Q: The target is UPF0125 protein BUsg_244 from Buchnera aphidicola subsp. Schizaphis graminum: MNIIKVKVVYALPDIQYIKEVHIDSNSTVKDAILASNLLNTVKNIQFYKNNVGIYNKLVHLNENVKNGDRIEIYRNLIIDPKERRRKRSNICLKK

The starting binder is an antibody Fv: VH: QVQLVQSGAEVKKPGASVKVSCKAFGYNSTTYYIHWVRQAPGQGLEWVGWIYPKLGVTNYAQKFQGRVTMTRDTSISTAYMELSRLRSDDTAVYYCARAPDDYQALDIWGQGTMVTVSS VL: DIQMTQSPSSVSASVGDRVTIACRASESIDNYLNWYQQRPGKAPQLLIYAASTLESGVPSRFSGSGSGTDFTLTINSLQPEDFATYYCQQTDETPTTFGGGTKLEIK

How does it sit?

A: All structures and binding effects here are computed, not measured. With each chain numbered sequentially, heavy-chain Tyr52, Lys54 and Asp101 engage a target helix carrying Lys30, Asp31 and Leu34. The light chain mainly meets a target loop at Gln46, Tyr48 and Lys49. This is our first template.

Q: The first round changes heavy-chain Tyr52 to Ser and light-chain Asp92 to Met. The tyrosine lies against target Lys30 and Leu34 and hydrogen-bonds to Asp31; the aspartate pairs with target Lys49. What happens to binding?

A: It is predicted to weaken sharply. No reliable pose emerges, so losing the ring's contacts is only a possible cause.

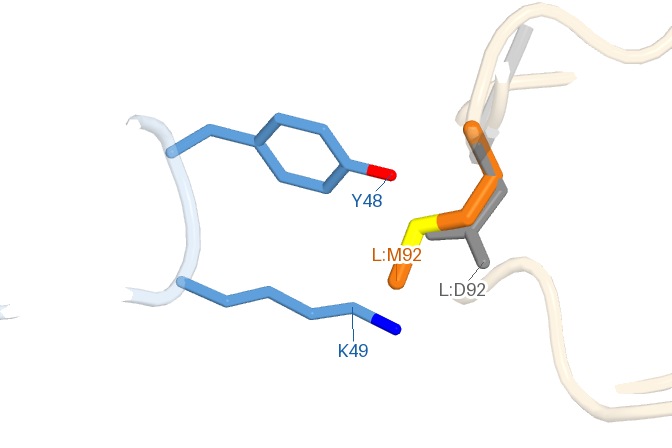
Light-chain Asp92 to Met, with the old binder laid onto the new pose: old side chain gray, new one orange, target Tyr48 and Lys49 blue. These views use one predicted model apiece and draw its polar contacts as dashes; only those that persist from model to model count as bonds in the text.

Q: Next are heavy-chain Asn59 to His and Asp101 to Tyr. The originals hydrogen-bond to target Asn40 and form a salt bridge with target Lys30, respectively. Should I worry about binding?

A: No, predicted binding barely moves, and the template stays. The histidine keeps the hydrogen bond, while the tyrosine rests against target Lys30, Phe47 and Leu61. Added packing may offset the lost charge pair.

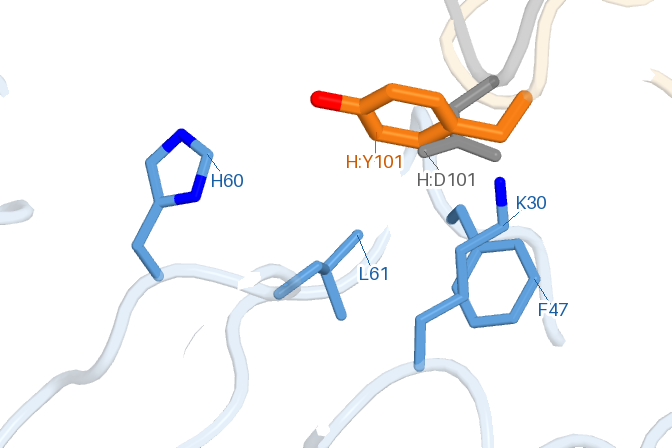
Heavy-chain Asp101 to Tyr, with target Lys30, Phe47, His60 and Leu61.

Q: Light-chain Thr94 hydrogen-bonds to target Gln46. Would you expect Thr94 to Asn to loosen the hold?

A: No, the modelled hold is about the same, so the edit is left out. The asparagine bonds to the backbone of target Leu39 and Lys43, apparently an even trade.

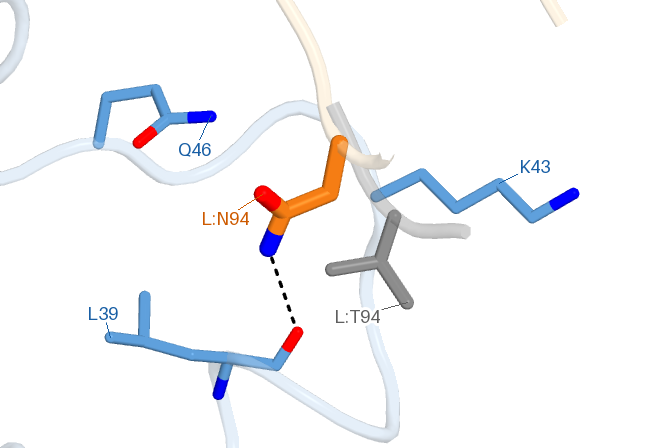
Light-chain Thr94 to Asn, with target Leu39, Lys43 and Gln46.

Q: What do light-chain Tyr32 to Phe and Asp92 to Tyr do? The old tyrosine touches target Tyr48 and Lys49, bonding to the former's backbone, and the aspartate pairs with that lysine.

A: They strengthen predicted binding, and both enter the template. In a shifted pose, the phenylalanine meets target Lys49 and the new tyrosine meets target Gln46. Aromatic packing may suit this loop better than exposed polar bonds, which compete with water, but neither edit can be credited alone.

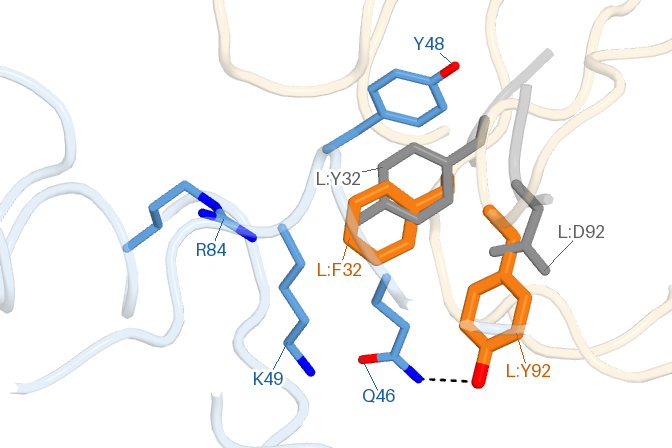
Light-chain Asp92 to Tyr and Tyr32 to Phe, with target Gln46, Tyr48, Lys49 and Arg84.

Q: Heavy-chain Leu55 touches target Asp31, and heavy-chain Asp102 now pairs with target Arg84 and Arg88. I'm worried Leu55 to Asn and Asp102 to Tyr might wreck binding. Should I be?

A: Yes, binding is predicted to worsen greatly, with no dependable placement on the target. Removing the acid's salt bridges could contribute, as could losing the leucine.

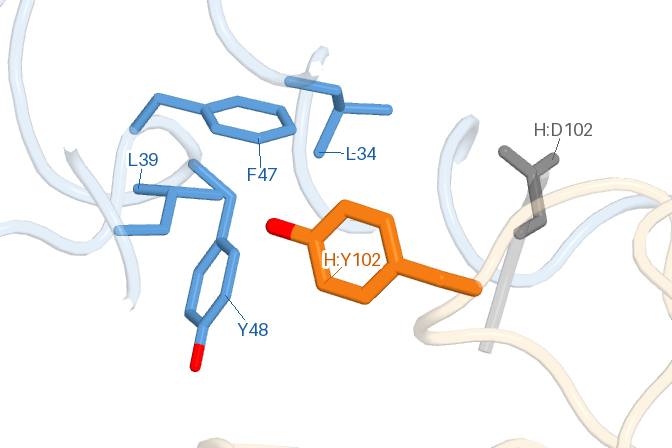
Heavy-chain Asp102 to Tyr, old binder overlaid on the new pose, with target Leu34, Leu39, Phe47 and Tyr48.

Q: Light-chain Tyr49, in the framework, just grazes target Arg85. Would Tyr49 to Gln loosen the hold?

A: No, the computed hold is essentially unchanged, and the template stands. The pose shifts, and the glutamine finds no lasting partner. The position seems peripheral.

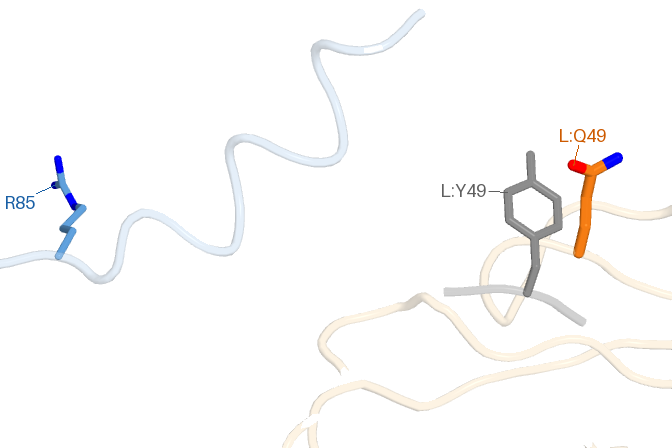
Light-chain Tyr49 to Gln, with target Arg85.

Q: Heavy-chain Tyr33, in the first binding loop, leans on target Lys30 and Leu34. What does Tyr33 to Glu do?

A: It strengthens predicted binding and joins the template. The pose moves, and the glutamate only brushes target Leu34 and Phe47. Those contacts don't explain the gain, though an acid near target Lys30 may be favorable.

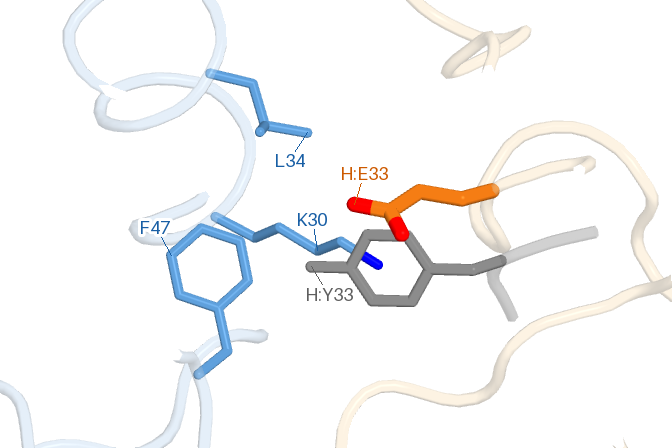
Heavy-chain Tyr33 to Glu, with target Lys30, Leu34 and Phe47.

Q: Should I worry about heavy-chain Pro53 to Leu with light-chain Phe32 to Tyr? The proline has no regular partner; the phenylalanine touches target Gln46, Tyr48 and Asn76.

A: Yes, binding is predicted to worsen. The leucine stays unengaged, and the tyrosine keeps only target Tyr48. The pose shifts and heavy-chain Asp101 loses its salt bridge to target Lys30, which may be part of the cost.

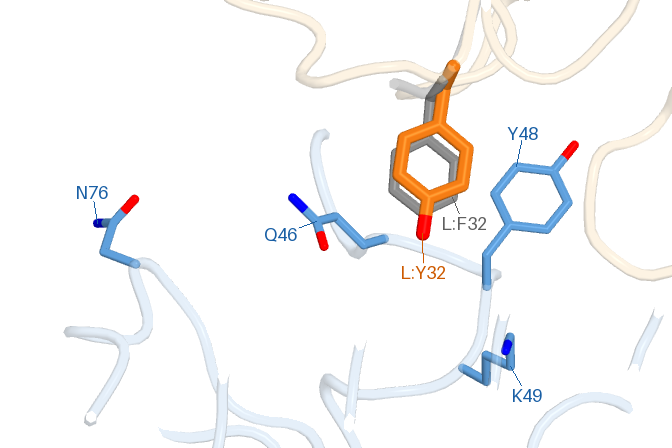
Light-chain Phe32 to Tyr, with target Gln46, Tyr48, Lys49 and Asn76.

Q: Would heavy-chain Thr31 to Ser and Pro100 to Gln loosen the hold? The threonine's backbone bonds to target Lys30, while the proline makes no consistent contact.

A: No, the modelled hold tightens, and the template takes both. The serine keeps the backbone bond, and the glutamine has no stable partner. Light-chain Thr94 gains contact with target Lys43, so the benefit may be indirect, perhaps through loop shape.

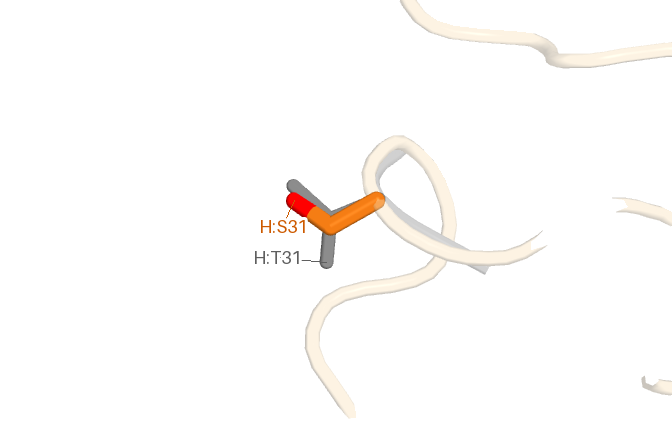
Heavy-chain Thr31 to Ser, with no target residue near enough to draw.

Q: What do heavy-chain Ser31 to Tyr and Asp101 to Tyr do? Both current residues bond to target Lys30, and the aspartate also touches target Leu61.

A: They weaken predicted binding greatly. The rings reach target Leu93 and Ile91, respectively, but the salt bridge goes, and the shifted heavy chain loses contacts with target Ala35, Leu39 and Asn40. Since Asp101 to Tyr is tolerated in the earlier pairing, its partner edit or the changed template probably matters.

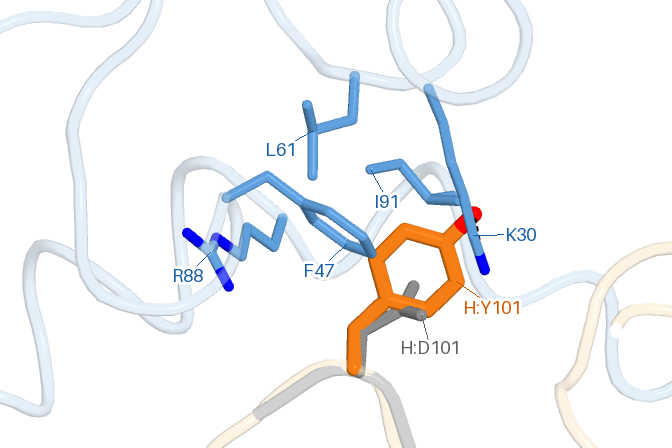
Heavy-chain Asp101 to Tyr, old binder overlaid on the new pose, with target Lys30, Phe47, Leu61, Arg88 and Ile91.

Q: That same heavy-chain Asp101 now goes to Val, alongside light-chain Ser28 to Asp, where the serine has no lasting contact. Is there cause for concern?

A: Yes, predicted binding falls steeply. The valine touches target Leu61 and Asn62, and the new aspartate pairs with target Arg84. That apparently cannot repay a shift that breaks bonds to target Lys30, Leu39 and Asn40.

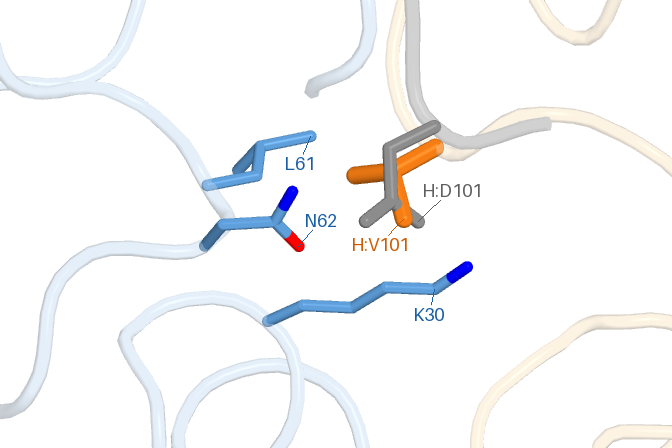
Heavy-chain Asp101 to Val, old binder overlaid on the new pose, with target Lys30, Leu61 and Asn62.

Q: In this template, heavy-chain Glu33 forms a salt bridge with target Lys30, and light-chain Phe32 touches target Gln46, Tyr48 and Asn76. Would Glu33 to Leu with Phe32 to Tyr loosen things?

A: No, the computed hold is about level, and the template stays. The leucine meets target Phe47, and the tyrosine meets target Tyr48 and Lys49. New packing in a shifted pose may compensate for the lost charge.

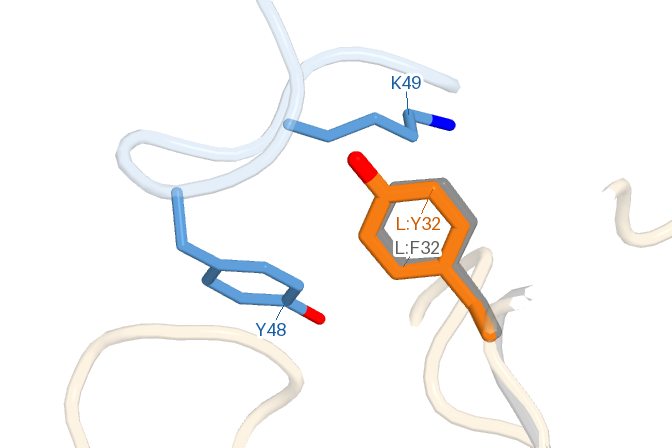
Light-chain Phe32 to Tyr, old binder overlaid on the new pose, with target Tyr48 and Lys49.

Q: What about heavy-chain Trp50 to Tyr and light-chain Asp30 to Asn? The tryptophan rests on target Leu39; the aspartate bonds to target Asn76 and touches Ile78.

A: Predicted binding is much weaker. Both replacements merely skim the target, and heavy-chain Glu33 loses its salt bridge as the pose moves. The smaller ring may fill the space poorly, though the lost acid could also matter.

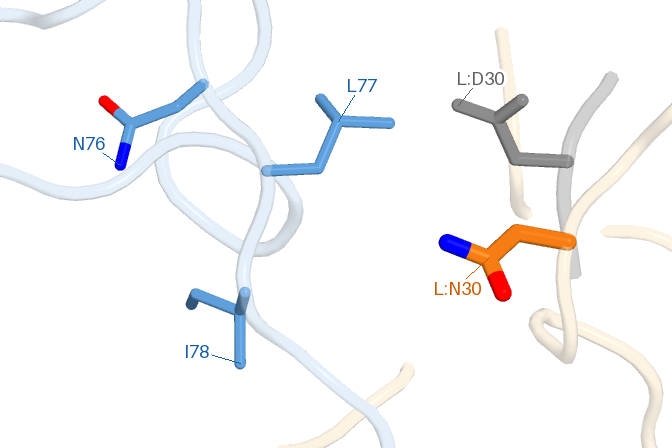
Light-chain Asp30 to Asn, with target Asn76, Leu77 and Ile78.

Q: Heavy-chain Gln104 bonds to the backbone of target Phe47, and light-chain Thr94 pairs backbone to backbone with target Lys43. Should Gln104 to Asn with Thr94 to Asp worry me?

A: Yes, binding is expected to be far worse, and no trustworthy pose results. The shorter amide might not reach its partner, but that is conjecture.

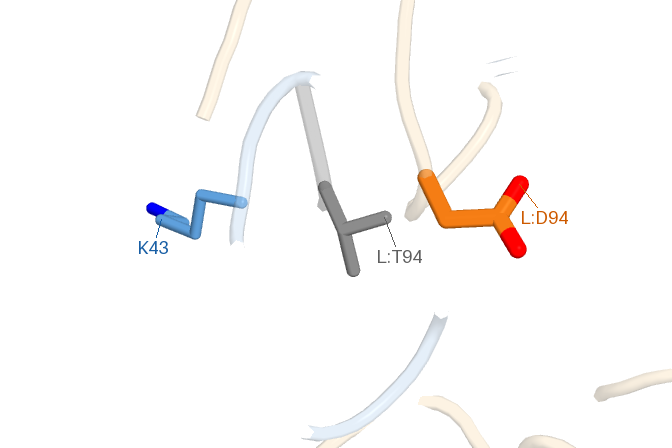
Light-chain Thr94 to Asp, with target Lys43.

Q: Would heavy-chain Tyr52 to Asp and light-chain Thr94 to Tyr loosen the hold? The old tyrosine still engages target Lys30, Asp31 and Leu34, and the threonine target Lys43.

A: Yes, the modelled hold loosens drastically, leaving the pose uncertain. Both rounds that remove this heavy-chain ring fare badly, suggesting that it matters, although neither isolates it.

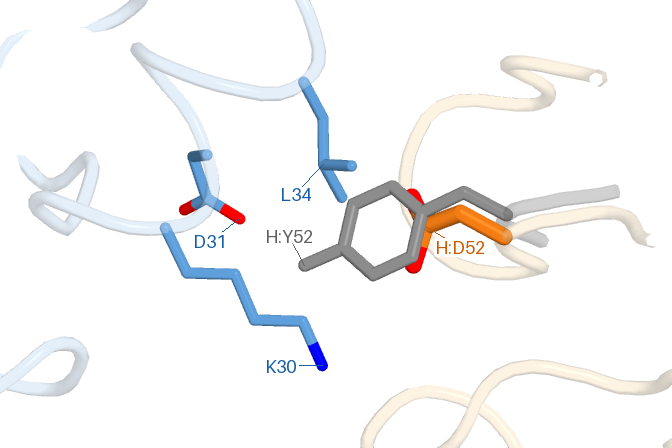
Heavy-chain Tyr52 to Asp, with target Lys30, Asp31 and Leu34.

Q: What do light-chain Tyr92 to Phe and Glu93 to Asp do? The tyrosine's backbone bonds to target Gln46, and the glutamate lies against target Lys43.

A: They weaken predicted binding. The phenylalanine keeps the bond and adds packing, and the aspartate forms a salt bridge with the lysine. However, the shifted heavy chain loses contacts with target Ala35, Leu39 and Asn40, which may outweigh the local gains.

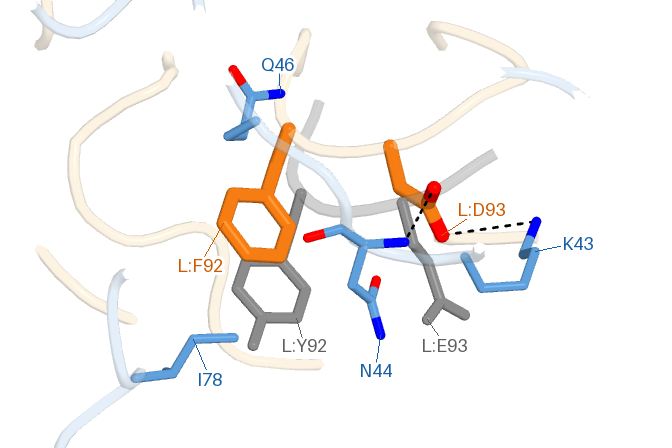
Light-chain Tyr92 to Phe and Glu93 to Asp, with target Lys43, Asn44, Gln46 and Ile78.

Q: Should I worry about light-chain Tyr92 to Asn and Thr94 to Gln? The current backbones bond to target Gln46 and Lys43, respectively.

A: Yes, binding is predicted to decline. The asparagine bonds to target Asn44, while the glutamine hardly reaches target Leu39. Heavy-chain bonds to target Leu39 and Asn40 again vanish as the pose shifts, a plausible cause.

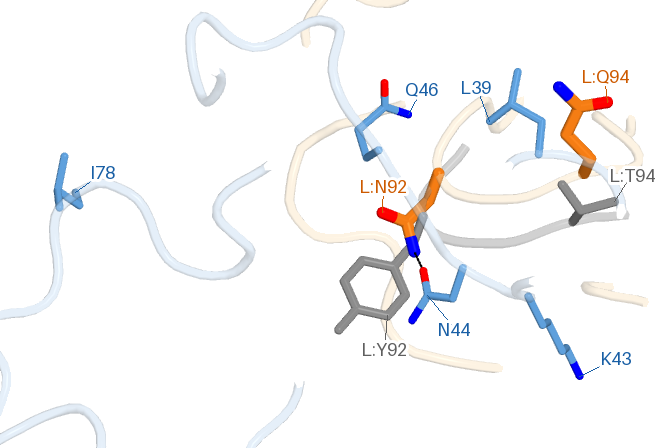
Light-chain Tyr92 to Asn and Thr94 to Gln, with target Leu39, Lys43, Asn44, Gln46 and Ile78.

Q: Which design comes out best overall?

A: The template carrying heavy-chain Thr31 to Ser, Tyr33 to Glu and Pro100 to Gln, plus light-chain Tyr32 to Phe and Asp92 to Tyr. It is predicted to bind far better than the start, with a confidently modelled interface.

Its sequence is: VH: QVQLVQSGAEVKKPGASVKVSCKAFGYNSTSYEIHWVRQAPGQGLEWVGWIYPKLGVTNYAQKFQGRVTMTRDTSISTAYMELSRLRSDDTAVYYCARAQDDYQALDIWGQGTMVTVSS VL: DIQMTQSPSSVSASVGDRVTIACRASESIDNFLNWYQQRPGKAPQLLIYAASTLESGVPSRFSGSGSGTDFTLTINSLQPEDFATYYCQQTYETPTTFGGGTKLEIK

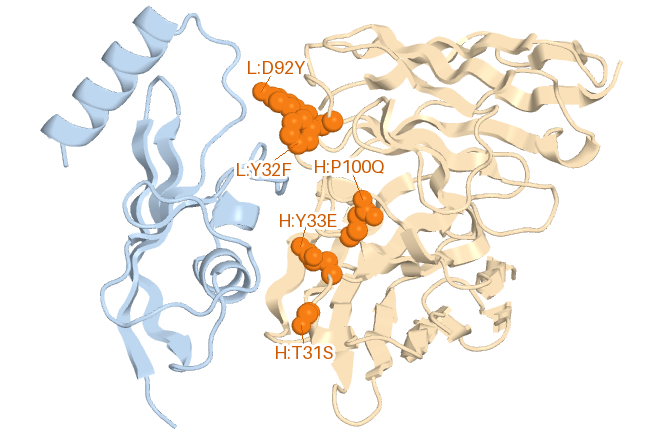
The whole final complex, target pale blue and binder pale orange, with side chains that differ from the start as orange spheres.

Q: So what does this target want from a binder?

A: On the helical side, the predictions favor complementary charges beside large rings. Acidic heavy-chain Glu33 and Asp101 pair with target Lys30, and basic heavy-chain Lys54 pairs with target Asp31. Heavy-chain Tyr52 and Trp50 cover target Leu34 and Leu39, while heavy-chain Thr58 and Asn59 hydrogen-bond to target Asn40.

Along the target's loop from Lys43 to Lys49, they favor aromatic light-chain Phe32 and Tyr92, with hydrogen bonds to the target backbone from heavy-chain Asp102, Tyr103 and Gln104 and light-chain Thr94.

They argue against shrinking heavy-chain Trp50, Tyr52 or Gln104, and for caution in replacing heavy-chain Asp101 or Asp102, though all of that rests on paired edits. They also tend to disfavor new local contacts that come at the cost of the heavy chain's hydrogen bonds to target Leu39 and Asn40.